A helical minibinder against a Gfo/Idh/MocA-like oxidoreductase domain

The target was a Gfo/Idh/MocA-like oxidoreductase N-terminal domain-containing protein from unclassified Zetaproteobacteria, possibly represented here by a single domain. Its site was a largely hydrophobic surface of helices and strands, bordered by loops bearing acidic side chains. The binder had 71 residues and met this surface with two helices.

Target sequence: MVIVDYANIVIIGLGNVGTSFLKRVIHCSDLGLRIVCVVEPNETKGKKLAQNHAIAVADLDDMIGFGVAVDLIFDLTGDKNVWHTLKSRLADSGNQHTELISQRAIKAMWNILTDEPAPGASPSSTMHHTTYIFDL

Starting binder: NDDSSSSSSSKKIKIVIGLIYLFFLDLQEEFVKEKLANSSDSEEKEELKEWLKKIEKKKEKTYKEMKKIAN

The two are predicted to dock like this:
Amino acid sequence: MVIVDYANIVIIGLGNVGTSFLKRVIHCSDLGLRIVCVVEPNETKGKKLAQNHAIAVADLDDMIGFGVAVDLIFDLTGDKNVWHTLKSRLADSGNQHTELISQRAIKAMWNILTDEPAPGASPSSTMHHTTYIFDL
Amino acid sequence: NDDSSSSSSSKKIKIVIGLIYLFFLDLQEEFVKEKLANSSDSEEKEELKEWLKKIEKKKEKTYKEMKKIAN
Repeated sequence: MVIVDYANIVIIGLGNVGTSFLKRVIHCSDLGLRIVCVVEPNETKGKKLAQNHAIAVADLDDMIGFGVAVDLIFDLTGDKNVWHTLKSRLADSGNQHTELISQRAIKAMWNILTDEPAPGASPSSTMHHTTYIFDL
Repeated sequence: NDDSSSSSSSKKIKIVIGLIYLFFLDLQEEFVKEKLANSSDSEEKEELKEWLKKIEKKKEKTYKEMKKIAN
């Protein structure tokens, strides 16, 4: 048996984008990824999925309370108020370990990492399709 | 902020990068499947199907590489 050092992850927001990410993390659970909790106040399909996999559903106060046990927070809400609240709460808690990753940062990484053209487009059609994916 | 480099920390970073890439492929696949379902042009449908095949191959390759890194 090998000792595995987990990447401890929180997902904020389980709309369409966040639910897709949750499904992906669940499929990769044997690769050293662990979901500490998810934060979703509304009754979404993603929330039910988390519950069905015995993944803790928390509010922001409980999530912040996990402190440095959390390595990464993925804010997939697309809501600037949620983003600013998360930044403020992490700063106020003195937590300098946890990395906060925004949906905007993920969009930027997509633009750098992919250059696949849209099917059915002319060969000159490129690079703008990331906006469509995140608008789904 | 990266911590000081170590074998365990390097593996964790590579796994997270792979995770994000697989997530991008999942979103791209969702987009292409929706376009395919709404298409009435046979040439466009064939191009969308080929795109789906490429996405699936990339997901399989990426997952295999992540599994090697994690083990």

Computation, not measurement, supplied every structure and every verdict on whether binding rose, fell or held. Each mutant was made from the best design so far and compared with it. Below, replaced residues belong to the binder, and the partners they touch belong to the target.

The first mutant combined Leu22 to Ile, Asp26 to Ala, Leu48 to Ile and Ala70 to Thr. Leu22 had rested against Arg24, Asp26 had formed a salt bridge with that arginine, and Ala70 had touched Leu31; Leu48 had no steady partner. With these replacements, engagement was predicted to be severely impaired, and no reliable pose emerged. Removing the salt bridge may have contributed, but it was not tested alone.

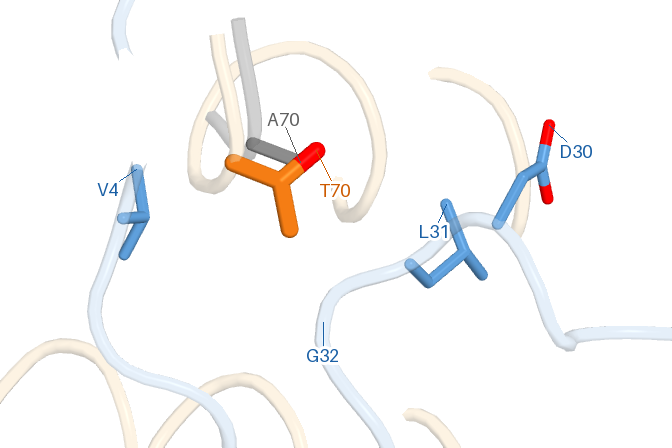
Ala70 to Thr near the target's Asp30 and Leu31, with the old side chain gray, the new one orange and target residues blue. These views use one predicted model apiece and draw its polar contacts as dashes; the text follows the consensus of the predictions, so the two can differ.

Next came Leu22 to Lys, Gln28 to His, Tyr63 to Glu and Lys67 to Glu. Leu22 had touched Arg24, and Gln28 had touched Trp110 and Ile133. Tyr63 and Lys67 had covered Leu31, the tyrosine also meeting Cys28 and hydrogen bonding to Asp30. Relative to the best design so far, the set seemed to strongly disfavor the modelled complex, leaving its geometry uncertain. Repulsion was a plausible cause, with a lysine introduced near the target's Arg24 and glutamates near its Asp30.

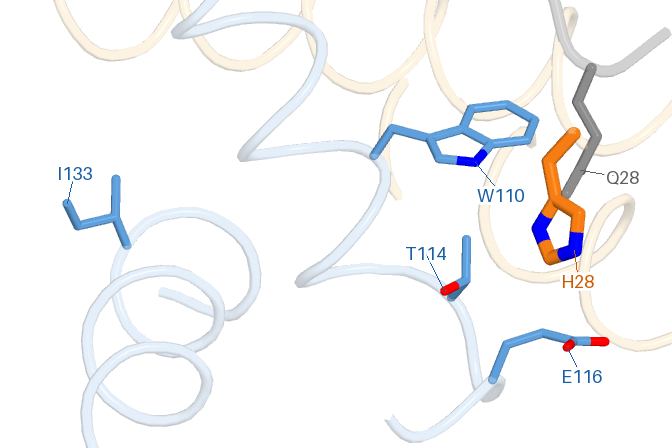
Gln28 to His beside the target's Trp110, Glu116 and Ile133.

Phe23 to Lys was paired with Glu44 to Ala. Phe23 had lain against Ser20, Phe21 and Ile106, while Glu44 had no lasting contact. The prediction was greatly reduced binding, with no dependable placement of the binder. Suspicion fell on position 23, where a charge had replaced a ring in mostly nonpolar surroundings.

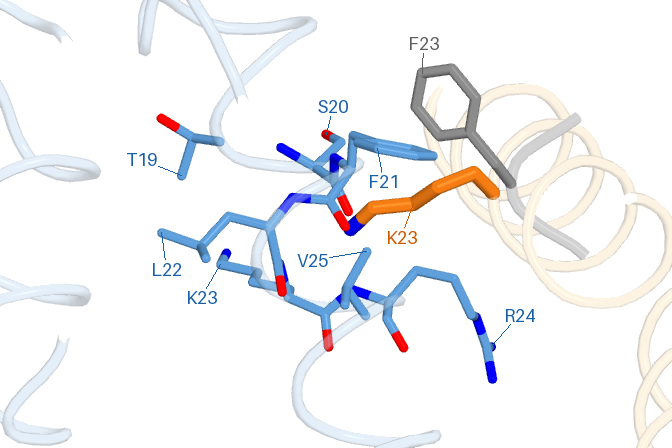
Phe23 to Lys near the target's Ser20, Phe21 and Arg24, with the mutant laid onto the earlier design's pose.

Another mutant carried Leu25 to Asn and Leu27 to Tyr. Leu25 had only grazed Trp110, whereas Leu27 had packed against Ile133 and Phe134. The pair lowered the predicted affinity. Asn25 still grazed Trp110, but Tyr27 lay against Ser20 and the pose shifted, suggesting that the ring fitted poorly where the leucine had been.

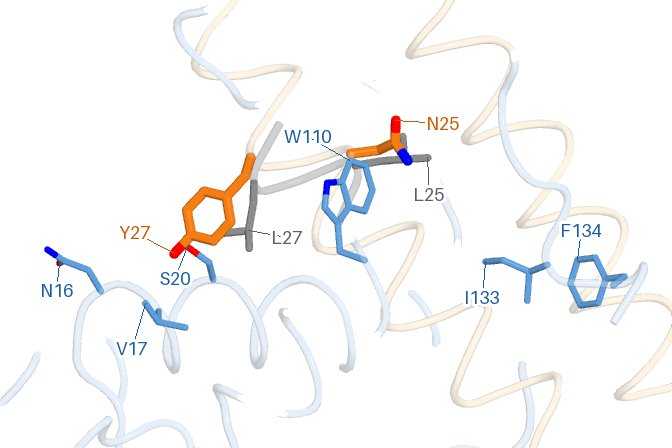
Leu27 to Tyr and Leu25 to Asn, with the target's Ser20, Trp110, Ile133 and Phe134.

Lys12 to Arg, Ile15 to Leu, Tyr21 to Lys and Trp51 to Arg were introduced together. Lys12 had formed salt bridges with Asp5 and Asp71 and a hydrogen bond to the Tyr6 backbone. Ile15 had touched Leu33, Tyr21 had no steady partner, and Trp51 had lain on Glu116, Ala118 and Pro119. This mutant was predicted to bind better and became the best design so far. Arg12 kept the bridge to Asp71 and, with Leu15 and the binder's Lys11, packed around Tyr6. Lys21 brushed Leu113, and Arg51 took over a salt bridge to Glu116 from the binder's Lys58. Gathering around the target's tyrosine may have helped, although no single replacement could be credited.

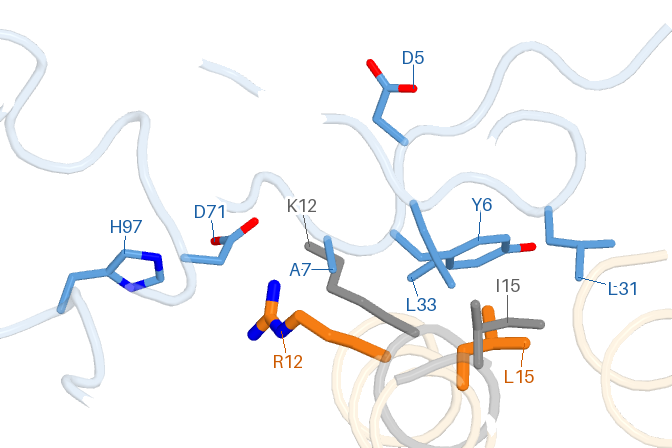
Lys12 to Arg and Ile15 to Leu near the target's Asp5, Tyr6, Leu33 and Asp71.

Arg12 to Lys was then combined with Leu22 to Phe. Arg12 had engaged Tyr6, Ala7 and Asp71, and Leu22 had touched Arg24. Once the binder took these on, its engagement was expected to be impaired. Lys12 regained the bridge to Asp5 and Phe22 reached Cys28 as well as Arg24, but the binder's Lys11 and Leu15 left Tyr6. Packing on that ring may have mattered more than an extra salt bridge.

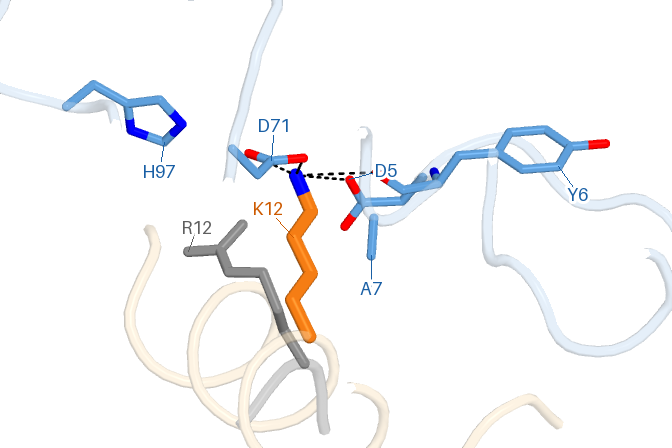
Arg12 to Lys beside the target's Asp5, Tyr6 and Asp71.

Phe24 to Leu came with Leu27 to Gln. Phe24 had contacted Ile106, Met109, Trp110, Leu113 and Thr114, and Leu27 now lay on Trp110 and Ile133. Against the best design so far, the pair seemed to favor the modelled complex, and it was carried forward. Leu24 exchanged Thr114 for Phe134, and Gln27 kept the leucine's partners. The binder's Phe23 gained Ile106 and Phe134, and its Lys21 settled on Leu113. A smaller residue at 24 perhaps let the helix seat more closely, though the two replacements were not separated.

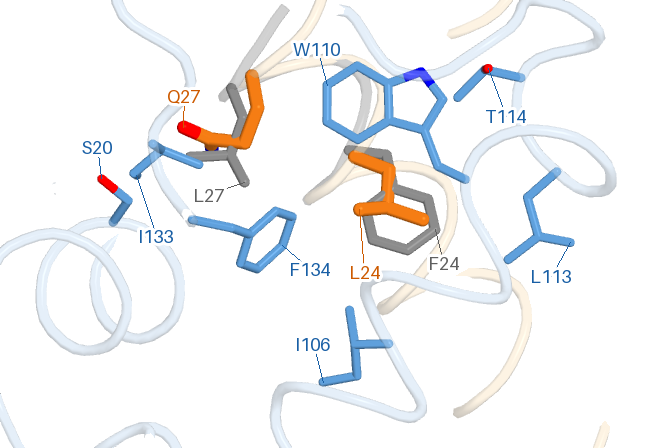
Phe24 to Leu and Leu27 to Gln among the target's Ile106, Trp110, Ile133 and Phe134.

The next mutant contained Leu19 to Tyr, Leu22 to Ile, Arg51 to Gln and Ile69 to Phe. Leu19 had nestled among Phe21, Arg24, Val25 and Leu33. Leu22 had touched Arg24, Arg51 had paired with Glu116, and Ile69 had skimmed Tyr6. The computed verdict was much weaker binding, without a trustworthy pose. Crowding at 19 and the missing charge at 51 were both possible causes.

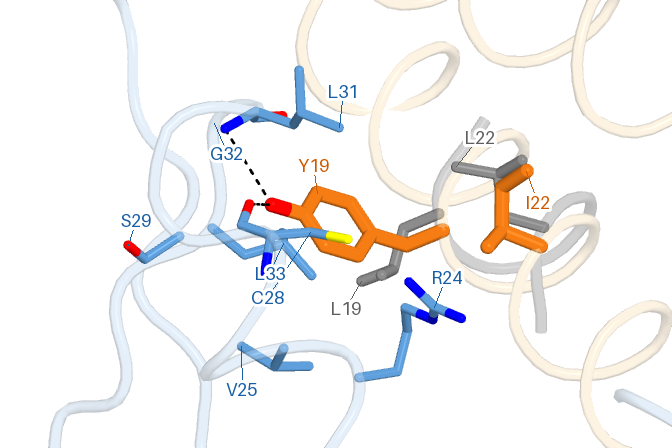
Leu19 to Tyr and Leu22 to Ile near the target's Arg24, Val25 and Leu33.

Leu24 to Phe and Gln27 to Leu were joined by Gln28 to Lys and Phe31 to Glu. Leu24 had occupied the patch around Ile106 and Phe134, and Gln27 had touched Trp110 and Ile133. Gln28 had met Trp110 and hydrogen bonded to Glu116, while Phe31 had covered Pro119 and Thr130. Their effect was to lower the predicted affinity. Phe24 lacked Met109 and Phe134, Leu27 and Lys28 made only glancing contacts, and Glu31 found no steady partner. The binder's Phe23 again lost Ile106 and Phe134, consistent with a ring at 24 hindering its neighbor.

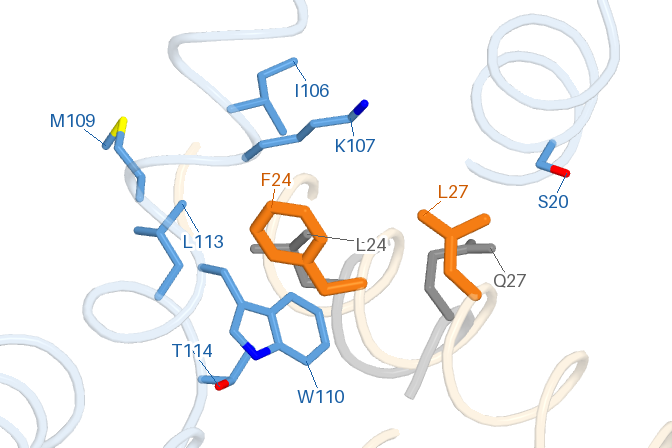
Leu24 to Phe and Gln27 to Leu with the target's Ser20, Ile106, Trp110 and Leu113.

Leu15 to His, Phe23 to Pro, Leu24 to Glu and Phe31 to Ala followed. Leu15 had touched Tyr6, Phe23 and Leu24 had shared Ile106 and Phe134, and Phe31 had lain on Pro119 and Thr130. This mutant was set aside, being predicted to bind far worse, and could not be placed with confidence. Proline probably disturbed the helix, while glutamate brought charge to a hydrophobic patch.

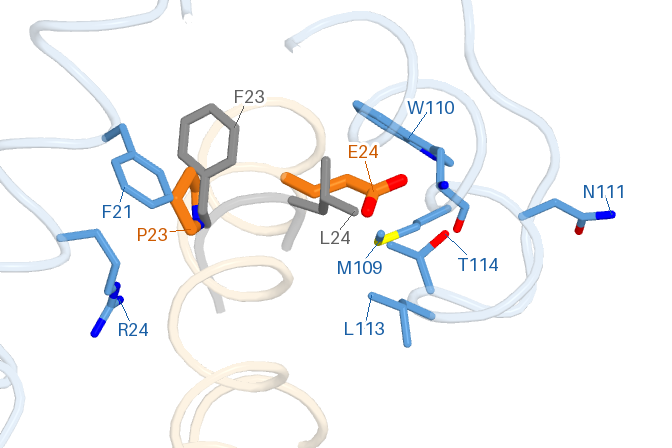
Leu24 to Glu and Phe23 to Pro near the target's Phe21, Met109 and Trp110, with the mutant laid onto the earlier design's pose.

Lys21 to Tyr was tried with Ala70 to Glu. Lys21 had touched Leu113, and Ala70 had touched Leu31 while its backbone hydrogen bonded to Tyr6. With both replacements, engagement was expected to suffer. The new side chains kept the leucine contacts, but the hydrogen bond disappeared, the binder's Ile20 and Leu24 lost Leu113, and its Phe23 lost Phe134. Either bulkier residue may have loosened the fit.

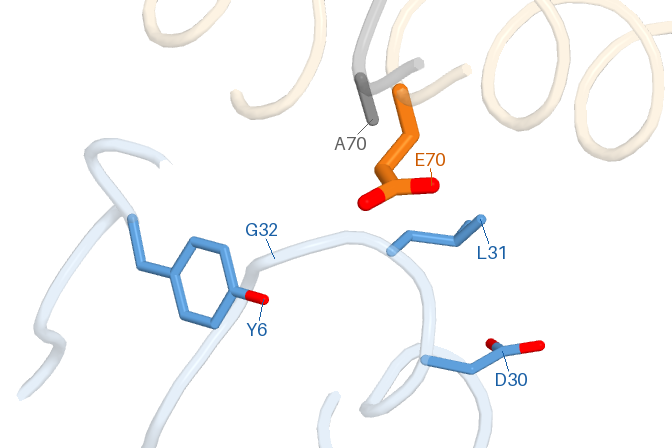
Ala70 to Glu beside the target's Tyr6, Asp30 and Leu31.

Ile20 to Lys, Phe23 to Ile, Phe31 to Leu and Lys67 to Asn made up another mutant. Ile20 had packed against Phe74, Met109 and Leu113, and Phe23 against Ser20, Phe21, Ile106 and Phe134. Phe31 had touched Pro119 and Thr130, and Lys67 had touched Leu31. Compared with the best design so far, the set seemed to heavily disfavor the predicted complex, and no convincing pose was found. Burying a lysine at 20 would be costly, and the ring at 23 was also gone.

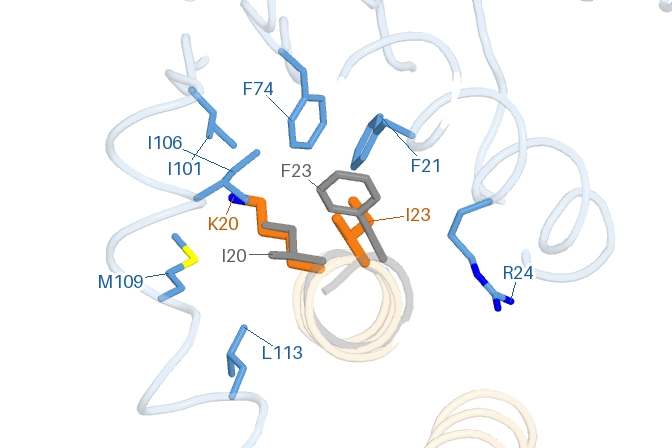
Phe23 to Ile and Ile20 to Lys near the target's Phe21, Phe74 and Met109, with the mutant laid onto the earlier design's pose.

Lys11 to Trp accompanied Phe23 to Leu. Lys11 had leaned on Tyr6, and Phe23 had spanned Ser20, Phe21, Ile106 and Phe134. The prediction was sharply reduced binding. Trp11 spread over Asp5, Tyr6 and Ala7, while Leu23 traded Ile106 and Phe134 for Trp110. The pose shifted, and the binder's Ile20 left Phe74. Hydrophobicity alone was apparently insufficient at 23, although the tryptophan could also have displaced the helix.

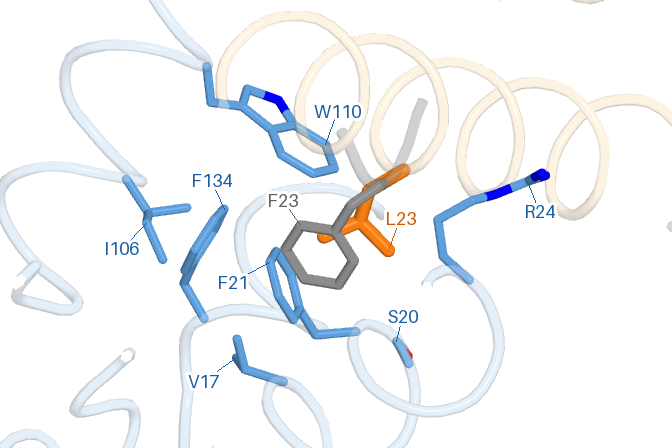
Phe23 to Leu among the target's Phe21, Ile106, Trp110 and Phe134.

Leu19 to Glu was combined with Lys59 to Leu. Leu19 had contacted Phe21, Arg24, Val25 and Leu33, and Lys59 had sat near the like charge of Arg24. The pair lowered the computed affinity greatly. Glu19 touched only Cys28 and Leu33, Leu59 scarcely reached Arg24, and the binder's Lys11 and Arg12 lost their packing on Tyr6. Any relief of repulsion was probably outweighed by putting a carboxylate in a nonpolar pocket.

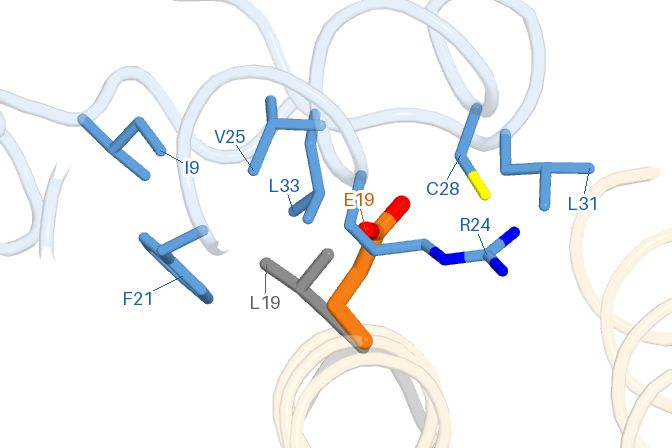
Leu19 to Glu with the target's Phe21, Arg24, Val25, Cys28 and Leu33.

A further mutant held Leu19 to Ile, Leu22 to Gln, Phe31 to Pro and Glu34 to Met. Leu19 had filled its pocket beside Phe21, and Leu22 had touched Arg24. Phe31 had covered Pro119 and Thr130, and Glu34 had touched Thr130 and hydrogen bonded to Thr131. The mutant was predicted to bind worse and was dropped. Ile19 kept its partners and added Cys28, and Gln22 stayed on Arg24. Pro31 retained only Thr130 and Met34 had no steady contact, so the loss plausibly arose along this target loop.

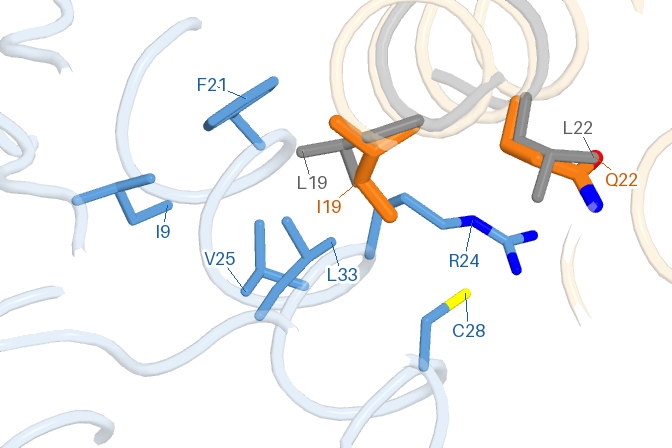
Leu19 to Ile and Leu22 to Gln near the target's Phe21, Arg24 and Cys28.

Leu15 to Met, Leu19 to Phe, Ile20 to Val and Leu22 to Phe were made together. Leu15 had touched Tyr6, Leu19 the pocket beside Phe21, and Leu22 Arg24, while Ile20 had reached Phe74, Met109 and Leu113. With this set, engagement was expected to be badly impaired. Met15 moved to Gly32 and Phe22 to Cys28, Phe19 added Cys28, and Val20 touched only Ile106. The binder's Phe23 lost Ile106 and Phe134. Although every new residue was hydrophobic, their shapes apparently matched the surface poorly.

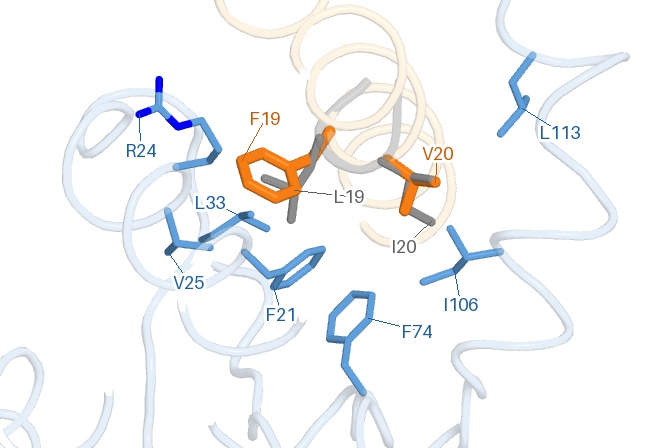
Leu19 to Phe and Ile20 to Val with the target's Phe21, Val25, Phe74 and Ile106.

Phe23 to Ser was paired with Gln27 to Tyr. Phe23 had contacted Ser20, Phe21, Ile106 and Phe134, and Gln27 had contacted Trp110 and Ile133. Relative to the best design so far, the pair seemed to strongly disfavor the modelled complex. Ser23 kept only Phe21. Tyr27 touched Val17, Ser20 and Ile133 and hydrogen bonded to the backbone of Asn16 and Val17, while the binder's packing around Tyr6 was lost. The new hydrogen bonds presumably could not repay the loss of the ring at 23.

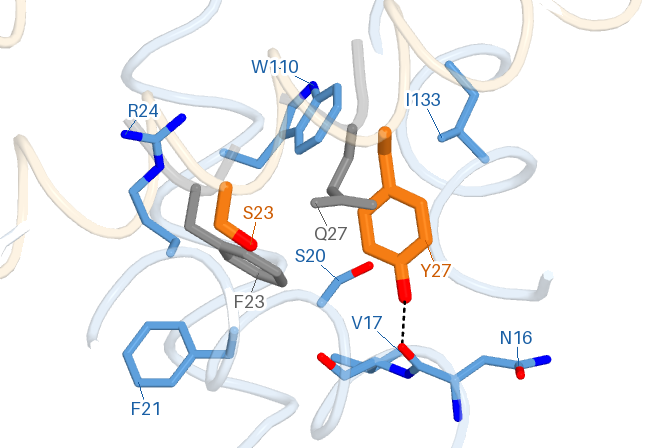
Gln27 to Tyr and Phe23 to Ser near the target's Asn16, Val17, Ser20 and Phe21.

The best design overall carried Lys12 to Arg, Ile15 to Leu, Tyr21 to Lys, Phe24 to Leu, Leu27 to Gln and Trp51 to Arg. It was predicted to bind better than the starting design, and its interface was modelled with confidence.

Final binder: NDDSSSSSSSKRIKLVIGLIKLFLLDQQEEFVKEKLANSSDSEEKEELKERLKKIEKKKEKTYKEMKKIAN

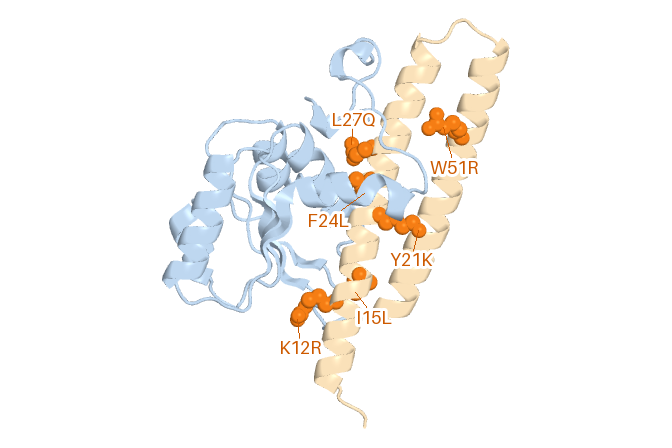
The final complex, with the target pale blue, the binder pale orange and the side chains that differ from the start as orange spheres.

The predictions favored a closely fitted hydrophobic center on the binder's first helix: Leu19 against the target's Phe21, Val25 and Leu33, Ile20 against Phe74, Met109 and Leu113, Phe23 against Phe21, Ile106 and Phe134, and Leu24 against Ile106 and Trp110, with Gln27 alongside. Every mutant lacking Phe23 fared far worse. At one end, the binder's Lys11, Arg12 and Leu15 enclosed the target's Tyr6; at the other, its Phe31 and Glu34 held the loop around Thr130. Complementary charges lined the rim, with the binder's Arg12, Asp26 and Arg51 facing Asp71, Arg24 and Glu116, respectively. On the second helix, Tyr63, Met66, Lys67 and a small Ala70 covered the target's Leu31. Although replacements were always tested in groups, the predictions argued against charge in the hydrophobic center, rings at binder positions 19, 22, 24 and 27, proline in the first helix, and acidic side chains near the target's Asp30.